# Mutating a nanobody against PqqD

The starting design is a 121-residue nanobody directed at coenzyme PQQ synthesis protein D (PqqD) from Beggiatoa. Every structure and every change in binding described here is computed, not measured.

Target sequence: MTYPNYPKQIAVLSQQIDQEVVLHDPRTGKVYMLNPTASLIWSLCDGAHSTMDIVDTLQAQFRQTPDSLLITVEKTIAELTEYGLIQSAI

Starting nanobody: EVQLVESGGGLVQPGGSLRLSCAASGRTSGISAMGWFRQAPGKGRELVASIRWSSGSTYYPDSVEGRFTISRDNAKRMVYLQMNSLRAEDTAVYYCAAKLTGLFITVWGYWGQGTQVTVSS

A model of the two together, with the target as the first chain:
């Protein structure tokens, strides 16, 4: 699964729930729940952050090593992309 | 495969109460939580209560905290939503839903057909 170098969210309806978020994809009608880690990563998928920019931004909030956090960020973005929640790369 | 059937909706005056029921049948392996969503006309679906399947831990958004209570009866495979102190803004179609197991992103993959709740004087 490939994903954009600067991932950007699609337009969704969202509901913040403590540290988690519920996403409604109006195109498909599907509803997703992002855990606290995925919610933070999702919030930085604005088209202006690379995966490393996301890691750097989140590092202070995570006890993981930078390499371990990068794997987490990459897996999360890959899942978001597979569900069609990230805009396609140009 | 899971089937969900809601009941208990209806018309109620402001300040009143209703109890919604959700019967779950089929294979429930792979479900991590059950929840109630509501959808008012022209709005998205809002989660109003959830309960983790294994632990029984519950969640409510601020809009219903203290007024709504989700509970389960594992022997009957039922999930309930007790709604108290109902307000006009609680008017919506209420859906029972089941969340599939996942790590970072999970899908609410099973839905009932919905039951109408109308709060009107």
């Amino acid at each position: 699964m490939t994903y954009p170098n600067y991932p950007k969210q699609i337009a969704v309806l969202s509901q913040q729930i403590d540290q988690e978020v519920v996403l409604h994809d109006p195109r498909t009608g599907k509803v997703y729940m992002l855990n606290p880690t995925a919610s933070l990563i999702w919030s930085l998928c604005d088209g202006a952050h690379s995966t490393m920019d996301i890691v750097d931004t989140l590092q202070a909030q995570f006890r993981q090593t930078p390499d371990s956090l990068l794997i987490t960020v990459e897996k999360t973005i890959a899942e978001l992309t597979e569900y069609g929640l990230i805009q396609s790369a140009i | 495969e899971v089937q969900l059937v809601e009941s208990g909706g209806g018309l109620v005056q402001p300040g009143g109460s209703l109890r919604l029921s959700c019967a779950a049948s089929g294979r429930t392996s792979g479900i991590s939580a059950m929840g109630w969503f509501r959808q008012a006309p022209g709005k998205g679906r809002e989660l109003v209560a959830s309960i983790r399947w294994s632990s029984g831990s519950t969640y409510y958004p601020d809009s219903v905290e203290g007024r709504f209570t989700i509970s389960r009866d594992n022997a009957k495979r039922m999930v309930y939503l007790q709604m108290n102190s109902l307000r006009a803004e609680d008017t919506a179609v209420y859906y029972c839903a089941a969340k599939l197991t996942g790590l970072f992103i999970t899908v609410w993959g099973y839905w009932g057909q919905g039951t109408q709740v109308t709060v009107s004087s």

Numbering runs sequentially along each chain, without an antibody scheme. The nanobody's CDR3 loop lies along a target strand, making backbone hydrogen bonds from Val31 to the loop residue Asn35, and reaches its side chains toward neighboring helices. Outside CDR3, binder Phe37 and Trp111 rest on target Val31, while binder Leu47 and Tyr59 meet target Ile17.

Each candidate is built from the best design so far, called the parent, and compared with it.

## I105S

Binder Ile105, in CDR3, sits between the target's strand (Tyr32, Leu34) and a helix (Glu79, Leu80, Tyr83). Is predicted binding gained or reduced with I105S?

Reduced, and the candidate has no reliable pose. Serine is small and polar, so it probably leaves this largely hydrophobic pocket underfilled.

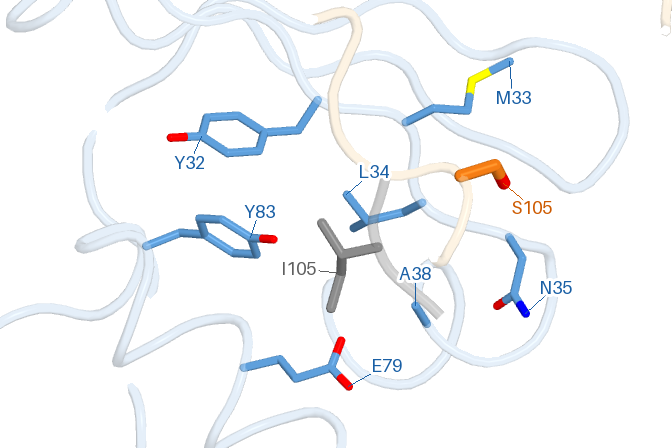
I105S is overlaid on the parent's pose near Tyr32, Leu34 and Tyr83, with the old side chain gray, the new one orange and target residues blue. Each close-up shows one of several predicted models, with close polar atoms joined by dashes; the description keeps to bonds found in a majority of the models.

## I105Y

The same isoleucine, lodged among target Tyr32, Leu34 and Leu80, now becomes aromatic. Does I105Y weaken or strengthen the modelled association?

It weakens it, again leaving the pose uncertain. A rigid tyrosine ring is likely too large for the space. Together with serine, this suggests limits on both size and polarity.

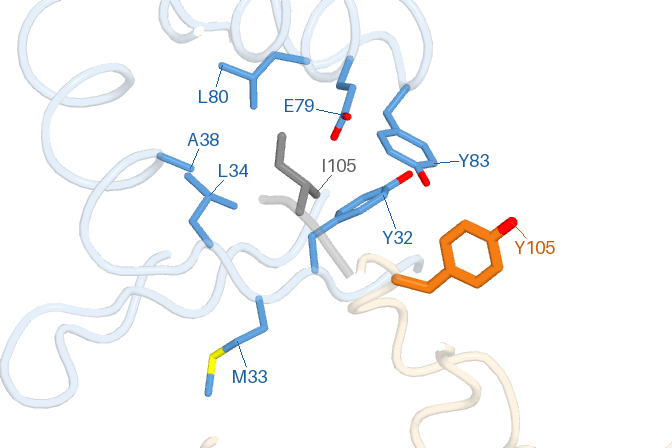
I105Y is overlaid on the parent's pose beside target Tyr32, Leu34, Leu80 and Tyr83.

## L100T, L103M and I105V

In CDR3, Leu100 has no persistent target contact, Leu103 hydrogen-bonds through its backbone to target Asn35, and Ile105 fills the pocket. Does predicted binding survive L100T, L103M and I105V intact?

Yes, and it improves greatly, making this the new parent. Thr100 stays out of contact and Met103 keeps the Asn35 bond. Val105 retains the pocket contacts and adds a backbone hydrogen bond to target Glu79. Binder Phe104 gains packing on target Thr76 and Glu79, and binder Thr106 gains a hydrogen bond to the backbone of target Met33.

Valine, branched and hydrophobic like isoleucine but shorter, may let the loop settle closer. Since the mutations arrive together, however, none can take the credit alone.

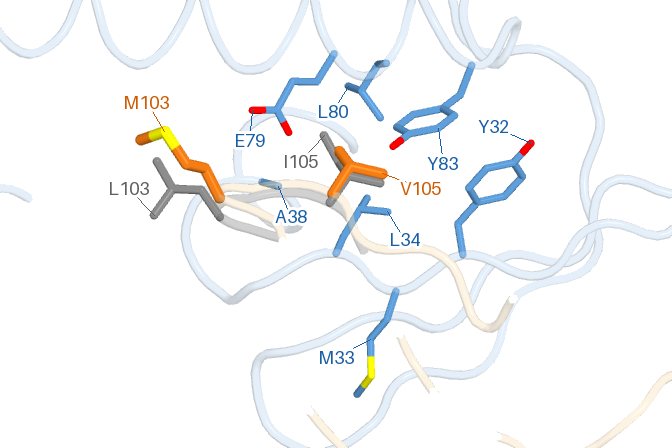
I105V and L103M are shown with target Tyr32, Leu34, Glu79, Leu80 and Tyr83.

## K99M, F104G and W108M

Within CDR3, Lys99 touches target Met33. Phe104 bonds to the Asn35 backbone and lies against helical Thr37, Thr72, Thr76 and Glu79. Trp108 pairs with the Val31 backbone and covers Val31 and Met33. With K99M, F104G and W108M, is the candidate a stronger or weaker predicted binder than the parent?

Much weaker, with no dependable pose. Losing both aromatic side chains plausibly strips away much of the packing, and glycine may loosen the loop, but the individual effects cannot be separated.

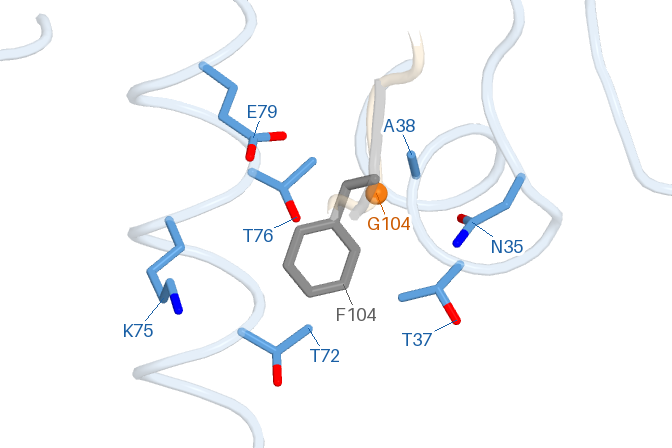
F104G is shown with target Asn35, Thr37, Thr72, Thr76 and Glu79.

## M103P

Binder Met103 engages the target through its backbone bond to Asn35. Is computed binding gained or reduced with M103P?

Reduced. Proline keeps that bond and adds contact with target Glu79, but binder Thr106 loses its extra bond to Met33, and binder Arg45 leaves target His24. Proline's ring restricts the backbone and may shift the loop unfavorably.

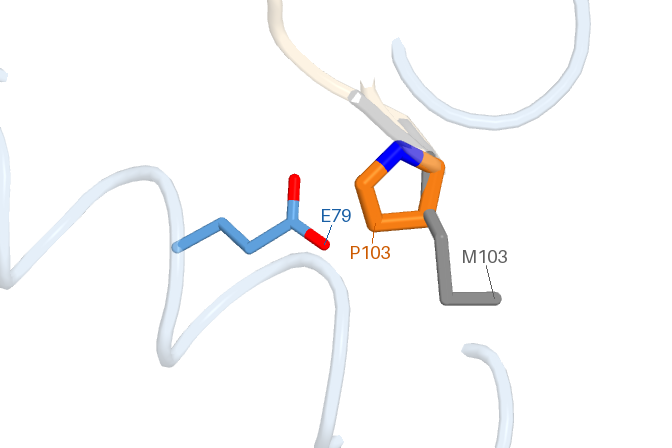
M103P is shown beside target Glu79.

## F104Y

Binder Phe104 spans target Thr37, Thr72, Thr76 and Glu79 while bonding to Asn35. Does adding a hydroxyl through F104Y weaken or strengthen the predicted association?

It strengthens it, and Tyr104 is carried forward. The ring keeps the same packing partners and the Asn35 bond remains, though binder Arg45 loses touch with target His24. A hydroxyl may suit this fairly polar helical surface, but no new contact clearly explains the gain.

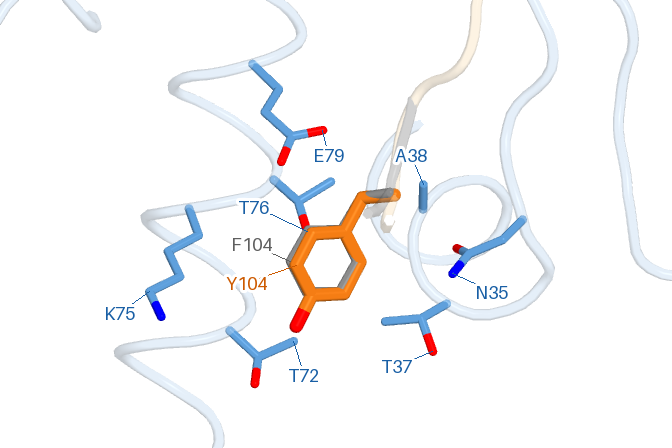
F104Y is shown among target Asn35, Thr37, Thr72, Lys75, Thr76 and Glu79.

## W108Y

Binder Trp108 covers Val31 and Met33 on the target strand and bonds to the Val31 backbone. Does modelled binding survive W108Y intact?

No, it weakens. Tyrosine preserves these contacts, although binder Thr106 loses its additional bond to Met33. The smaller, more polar ring probably covers the hydrophobic patch less well than tryptophan does.

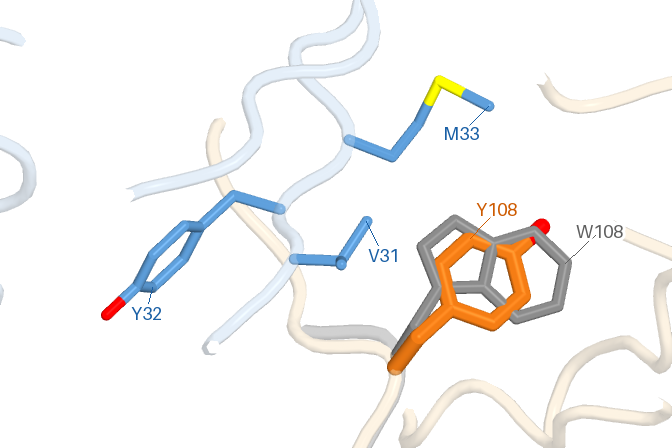
W108Y is shown against target Val31, Tyr32 and Met33.

## W108L

The tryptophan over target Val31 and Met33 now gives way to an aliphatic side chain. Is the W108L candidate expected to bind more strongly or more weakly than the parent?

Far more weakly, and no convincing pose emerges. Hydrophobicity alone seems insufficient. The order of tryptophan, then tyrosine, then leucine suggests that this patch needs a broad, flat cover.

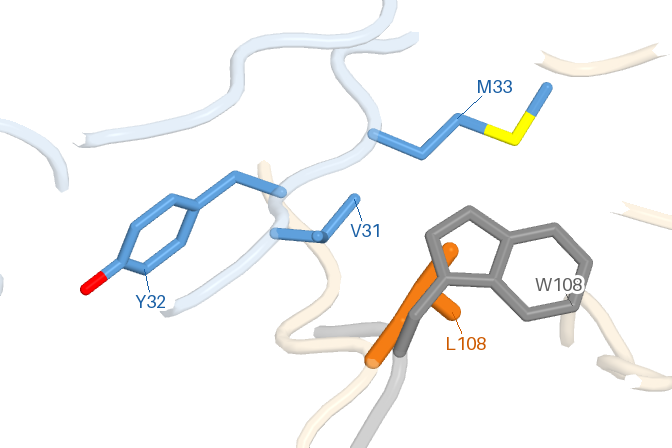
W108L is shown with target Val31, Tyr32 and Met33.

## T106W

Binder Thr106, in CDR3, hydrogen-bonds to the backbone of target Met33 through both its main chain and its side chain. Is predicted binding gained or reduced with T106W?

Sharply reduced. Tryptophan retains the main-chain bond and packs against target Met33 and Asn35, but the side-chain bond is gone. Its bulk may crowd the closely paired backbones, so added contact need not mean a better fit.

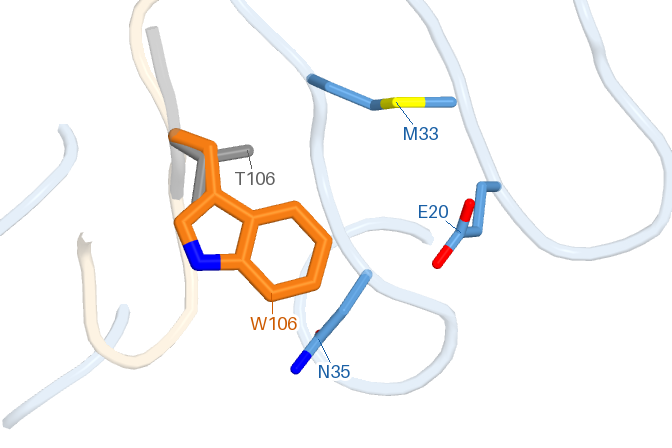
T106W is shown near target Glu20, Met33 and Asn35.

## V105D, V107I and W108M

Binder Val105 occupies the pocket, its CDR3 neighbor Val107 leans on target Tyr32 and Tyr83, and Trp108 covers target Val31 and Met33. Do V105D, V107I and W108M weaken or strengthen the computed association?

They weaken it severely, and the pose becomes unreliable. Aspartate would bury a negative charge near target Glu79, and methionine lacks tryptophan's flat surface. Either could be responsible, and the effect of Ile107 remains unknown.

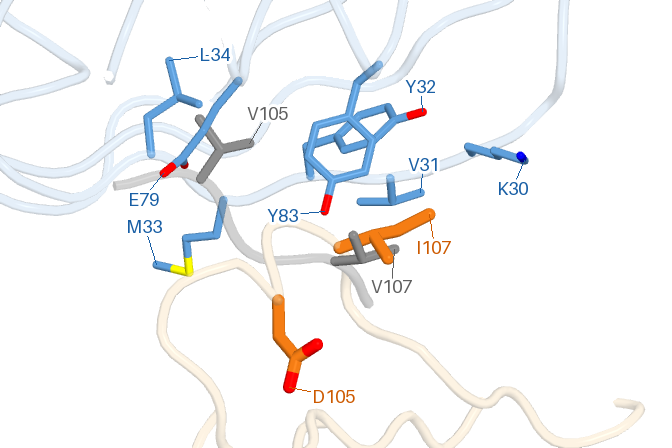
V105D and V107I are overlaid on the parent's pose near target Tyr32, Leu34, Glu79 and Tyr83.

## T106S

Binder Thr106, with its main-chain and side-chain bonds to target Met33, now loses a methyl group. Does predicted binding survive T106S intact?

Yes, and it improves, so Ser106 joins the parent. Only the main-chain bond remains, which suggests that the side-chain bond is dispensable. The contacts do not explain the gain, but a preference for a small residue would fit both serine and tryptophan.

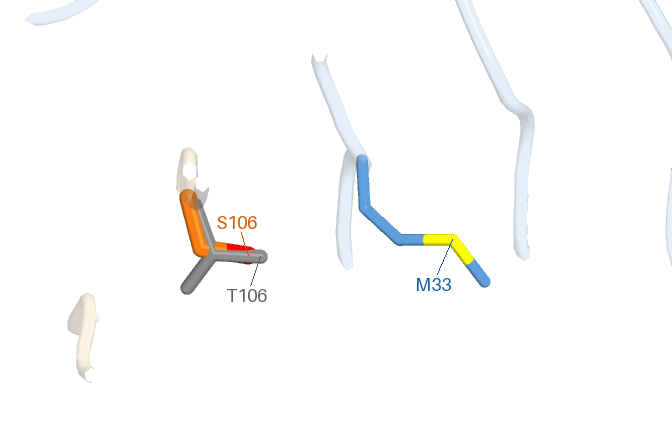
T106S is shown beside target Met33.

## K99D

Binder Lys99 rests against target Met33. With its charge reversed by K99D, is the candidate a stronger or weaker predicted binder than the parent?

Weaker. Aspartate hardly reaches Met33, and binder Trp108 trades its contact with Met33 for one with target Tyr32. Lysine's long hydrocarbon stem probably supplies packing that a short carboxylate cannot, though charge may also matter.

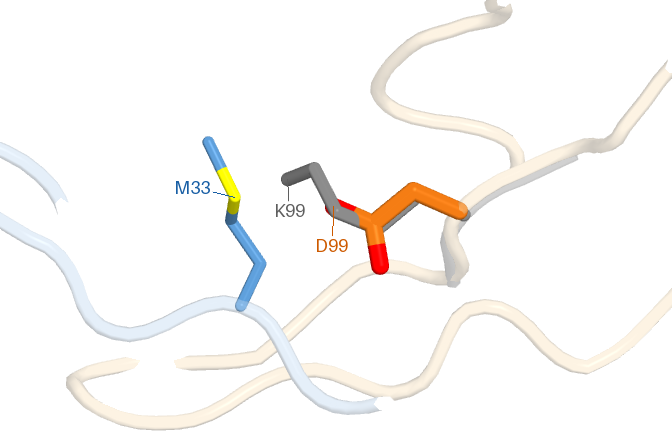
K99D is shown beside target Met33.

## R52V, Y104T and W108E

In the current parent, CDR2 residue Arg52 forms a salt bridge with target Glu20. Tyr104 lies across the helical surface, including target Lys75, and Trp108 covers target Val31 and Met33. Is modelled binding gained or reduced with R52V, Y104T and W108E?

Greatly reduced, with no trustworthy pose. Valine cannot form the salt bridge, threonine offers little surface, and glutamate brings charge to a hydrophobic patch. Each is a plausible cost, but their shares are unresolved.

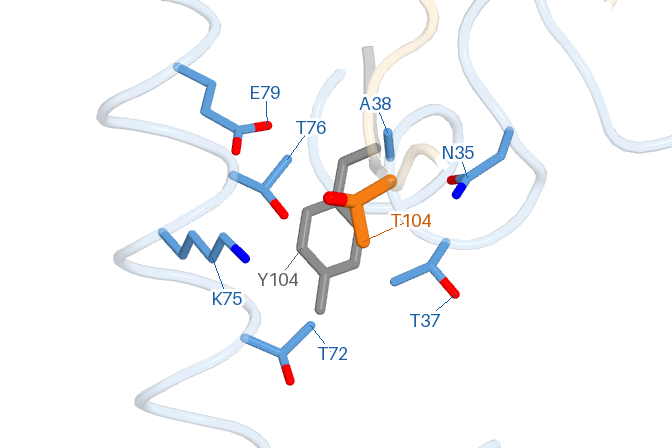
Y104T is shown with target Thr37, Thr72, Lys75, Thr76 and Glu79.

## M103L, V105A and S106A

Binder Met103 and Ser106 make backbone bonds to target Asn35 and Met33, respectively, while Val105 fills the pocket. Do M103L, V105A and S106A weaken or strengthen the predicted association?

They weaken it substantially. The backbone bonds at all three positions persist, but Ala105 packs only against target Tyr83, giving up its packing on Tyr32, Leu34, Glu79 and Leu80. An underfilled pocket is a likely cause, although the other mutations may contribute.

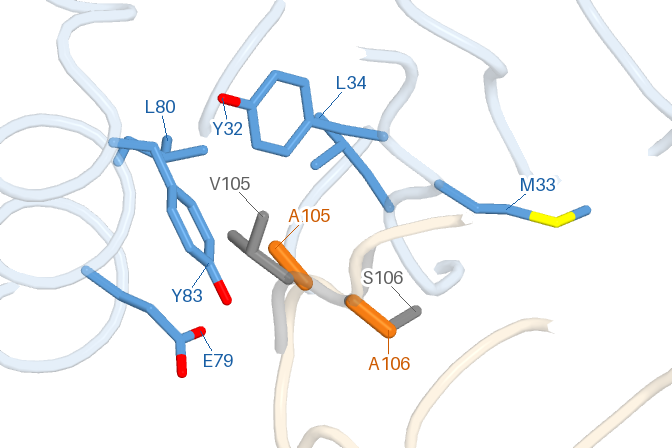
V105A and S106A are shown with target Tyr32, Met33, Leu34, Leu80 and Tyr83.

## Y104L

Binder Tyr104 contacts target Thr37, Thr72, Lys75, Thr76 and Glu79, and makes backbone bonds to Asn35 and Glu79. Does computed binding survive Y104L intact?

No, it weakens. Leucine keeps the Asn35 bond but loses Thr72 and the bond to Glu79, and binder Val105 stops packing on Glu79. An aromatic ring appears to span this surface better than a shorter, branched side chain.

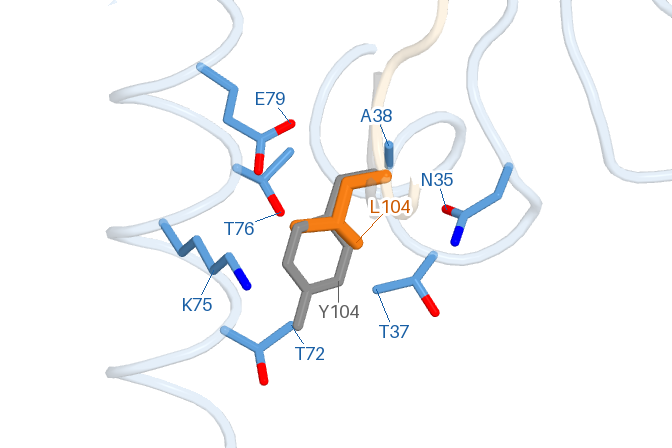
Y104L is shown among target Thr37, Thr72, Lys75, Thr76 and Glu79.

## V107Y

Binder Val107 sits against target Tyr32 and Tyr83. Is the V107Y candidate predicted to be a stronger or weaker binder than the parent?

Weaker. Tyrosine keeps both partners and reaches target Lys30, while binder Trp108 gains contact with target Tyr32. These contacts do not account for the decline, though a compact side chain may simply fit more easily.

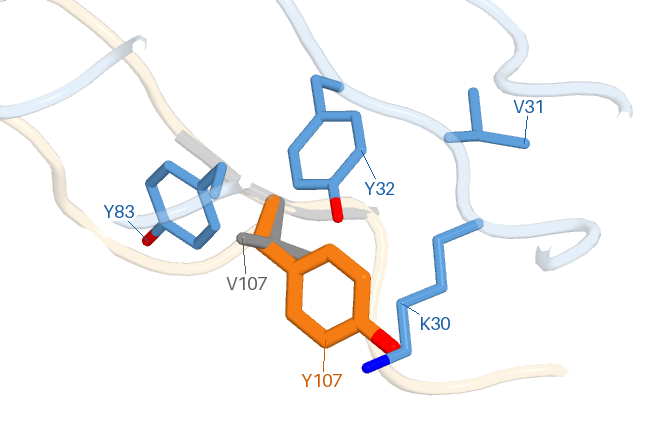
V107Y is shown with target Lys30, Val31, Tyr32 and Tyr83.

## What PqqD wants from a binder

The best design carries L100T, L103M, F104Y, I105V and T106S. It is predicted to bind far better than the starting nanobody, and its interface is modelled with confidence.

Final nanobody: EVQLVESGGGLVQPGGSLRLSCAASGRTSGISAMGWFRQAPGKGRELVASIRWSSGSTYYPDSVEGRFTISRDNAKRMVYLQMNSLRAEDTAVYYCAAKTTGMYVSVWGYWGQGTQVTVSS

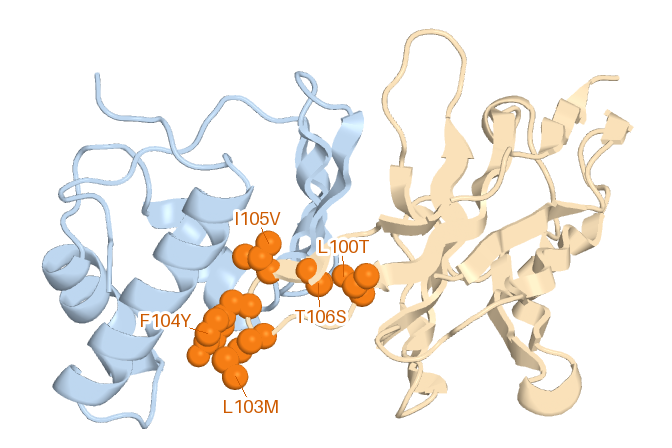
The whole final complex is shown with the target pale blue, the binder pale orange and side chains that differ from the start as orange spheres.

The predictions favor a CDR3 that pairs its backbone with target Val31, Met33 and Asn35 and places closely fitted side chains along that stretch. Binder position 104 prefers an aromatic ring, best of all tyrosine, across the helical surface around target Thr72 and Thr76. Position 105 suits a compact, branched hydrophobic residue such as valine, in the pocket lined by target Tyr32, Leu34, Leu80 and Tyr83. Position 108 prefers tryptophan over target Val31 and Met33.

Between these anchors, the predictions favor small serine at 106 and valine over tyrosine at 107, with lysine at 99 reaching target Met33. The best design also pairs binder Arg52 with target Glu20, though that salt bridge is never tested alone.

The predictions disfavor proline at 103, aspartate at 99, serine or tyrosine at 105, bulk at 106 or 107, and replacing the ring at 104 or 108 with leucine. Against this target, the fit of each side chain appears to matter more than how many neighbors it touches.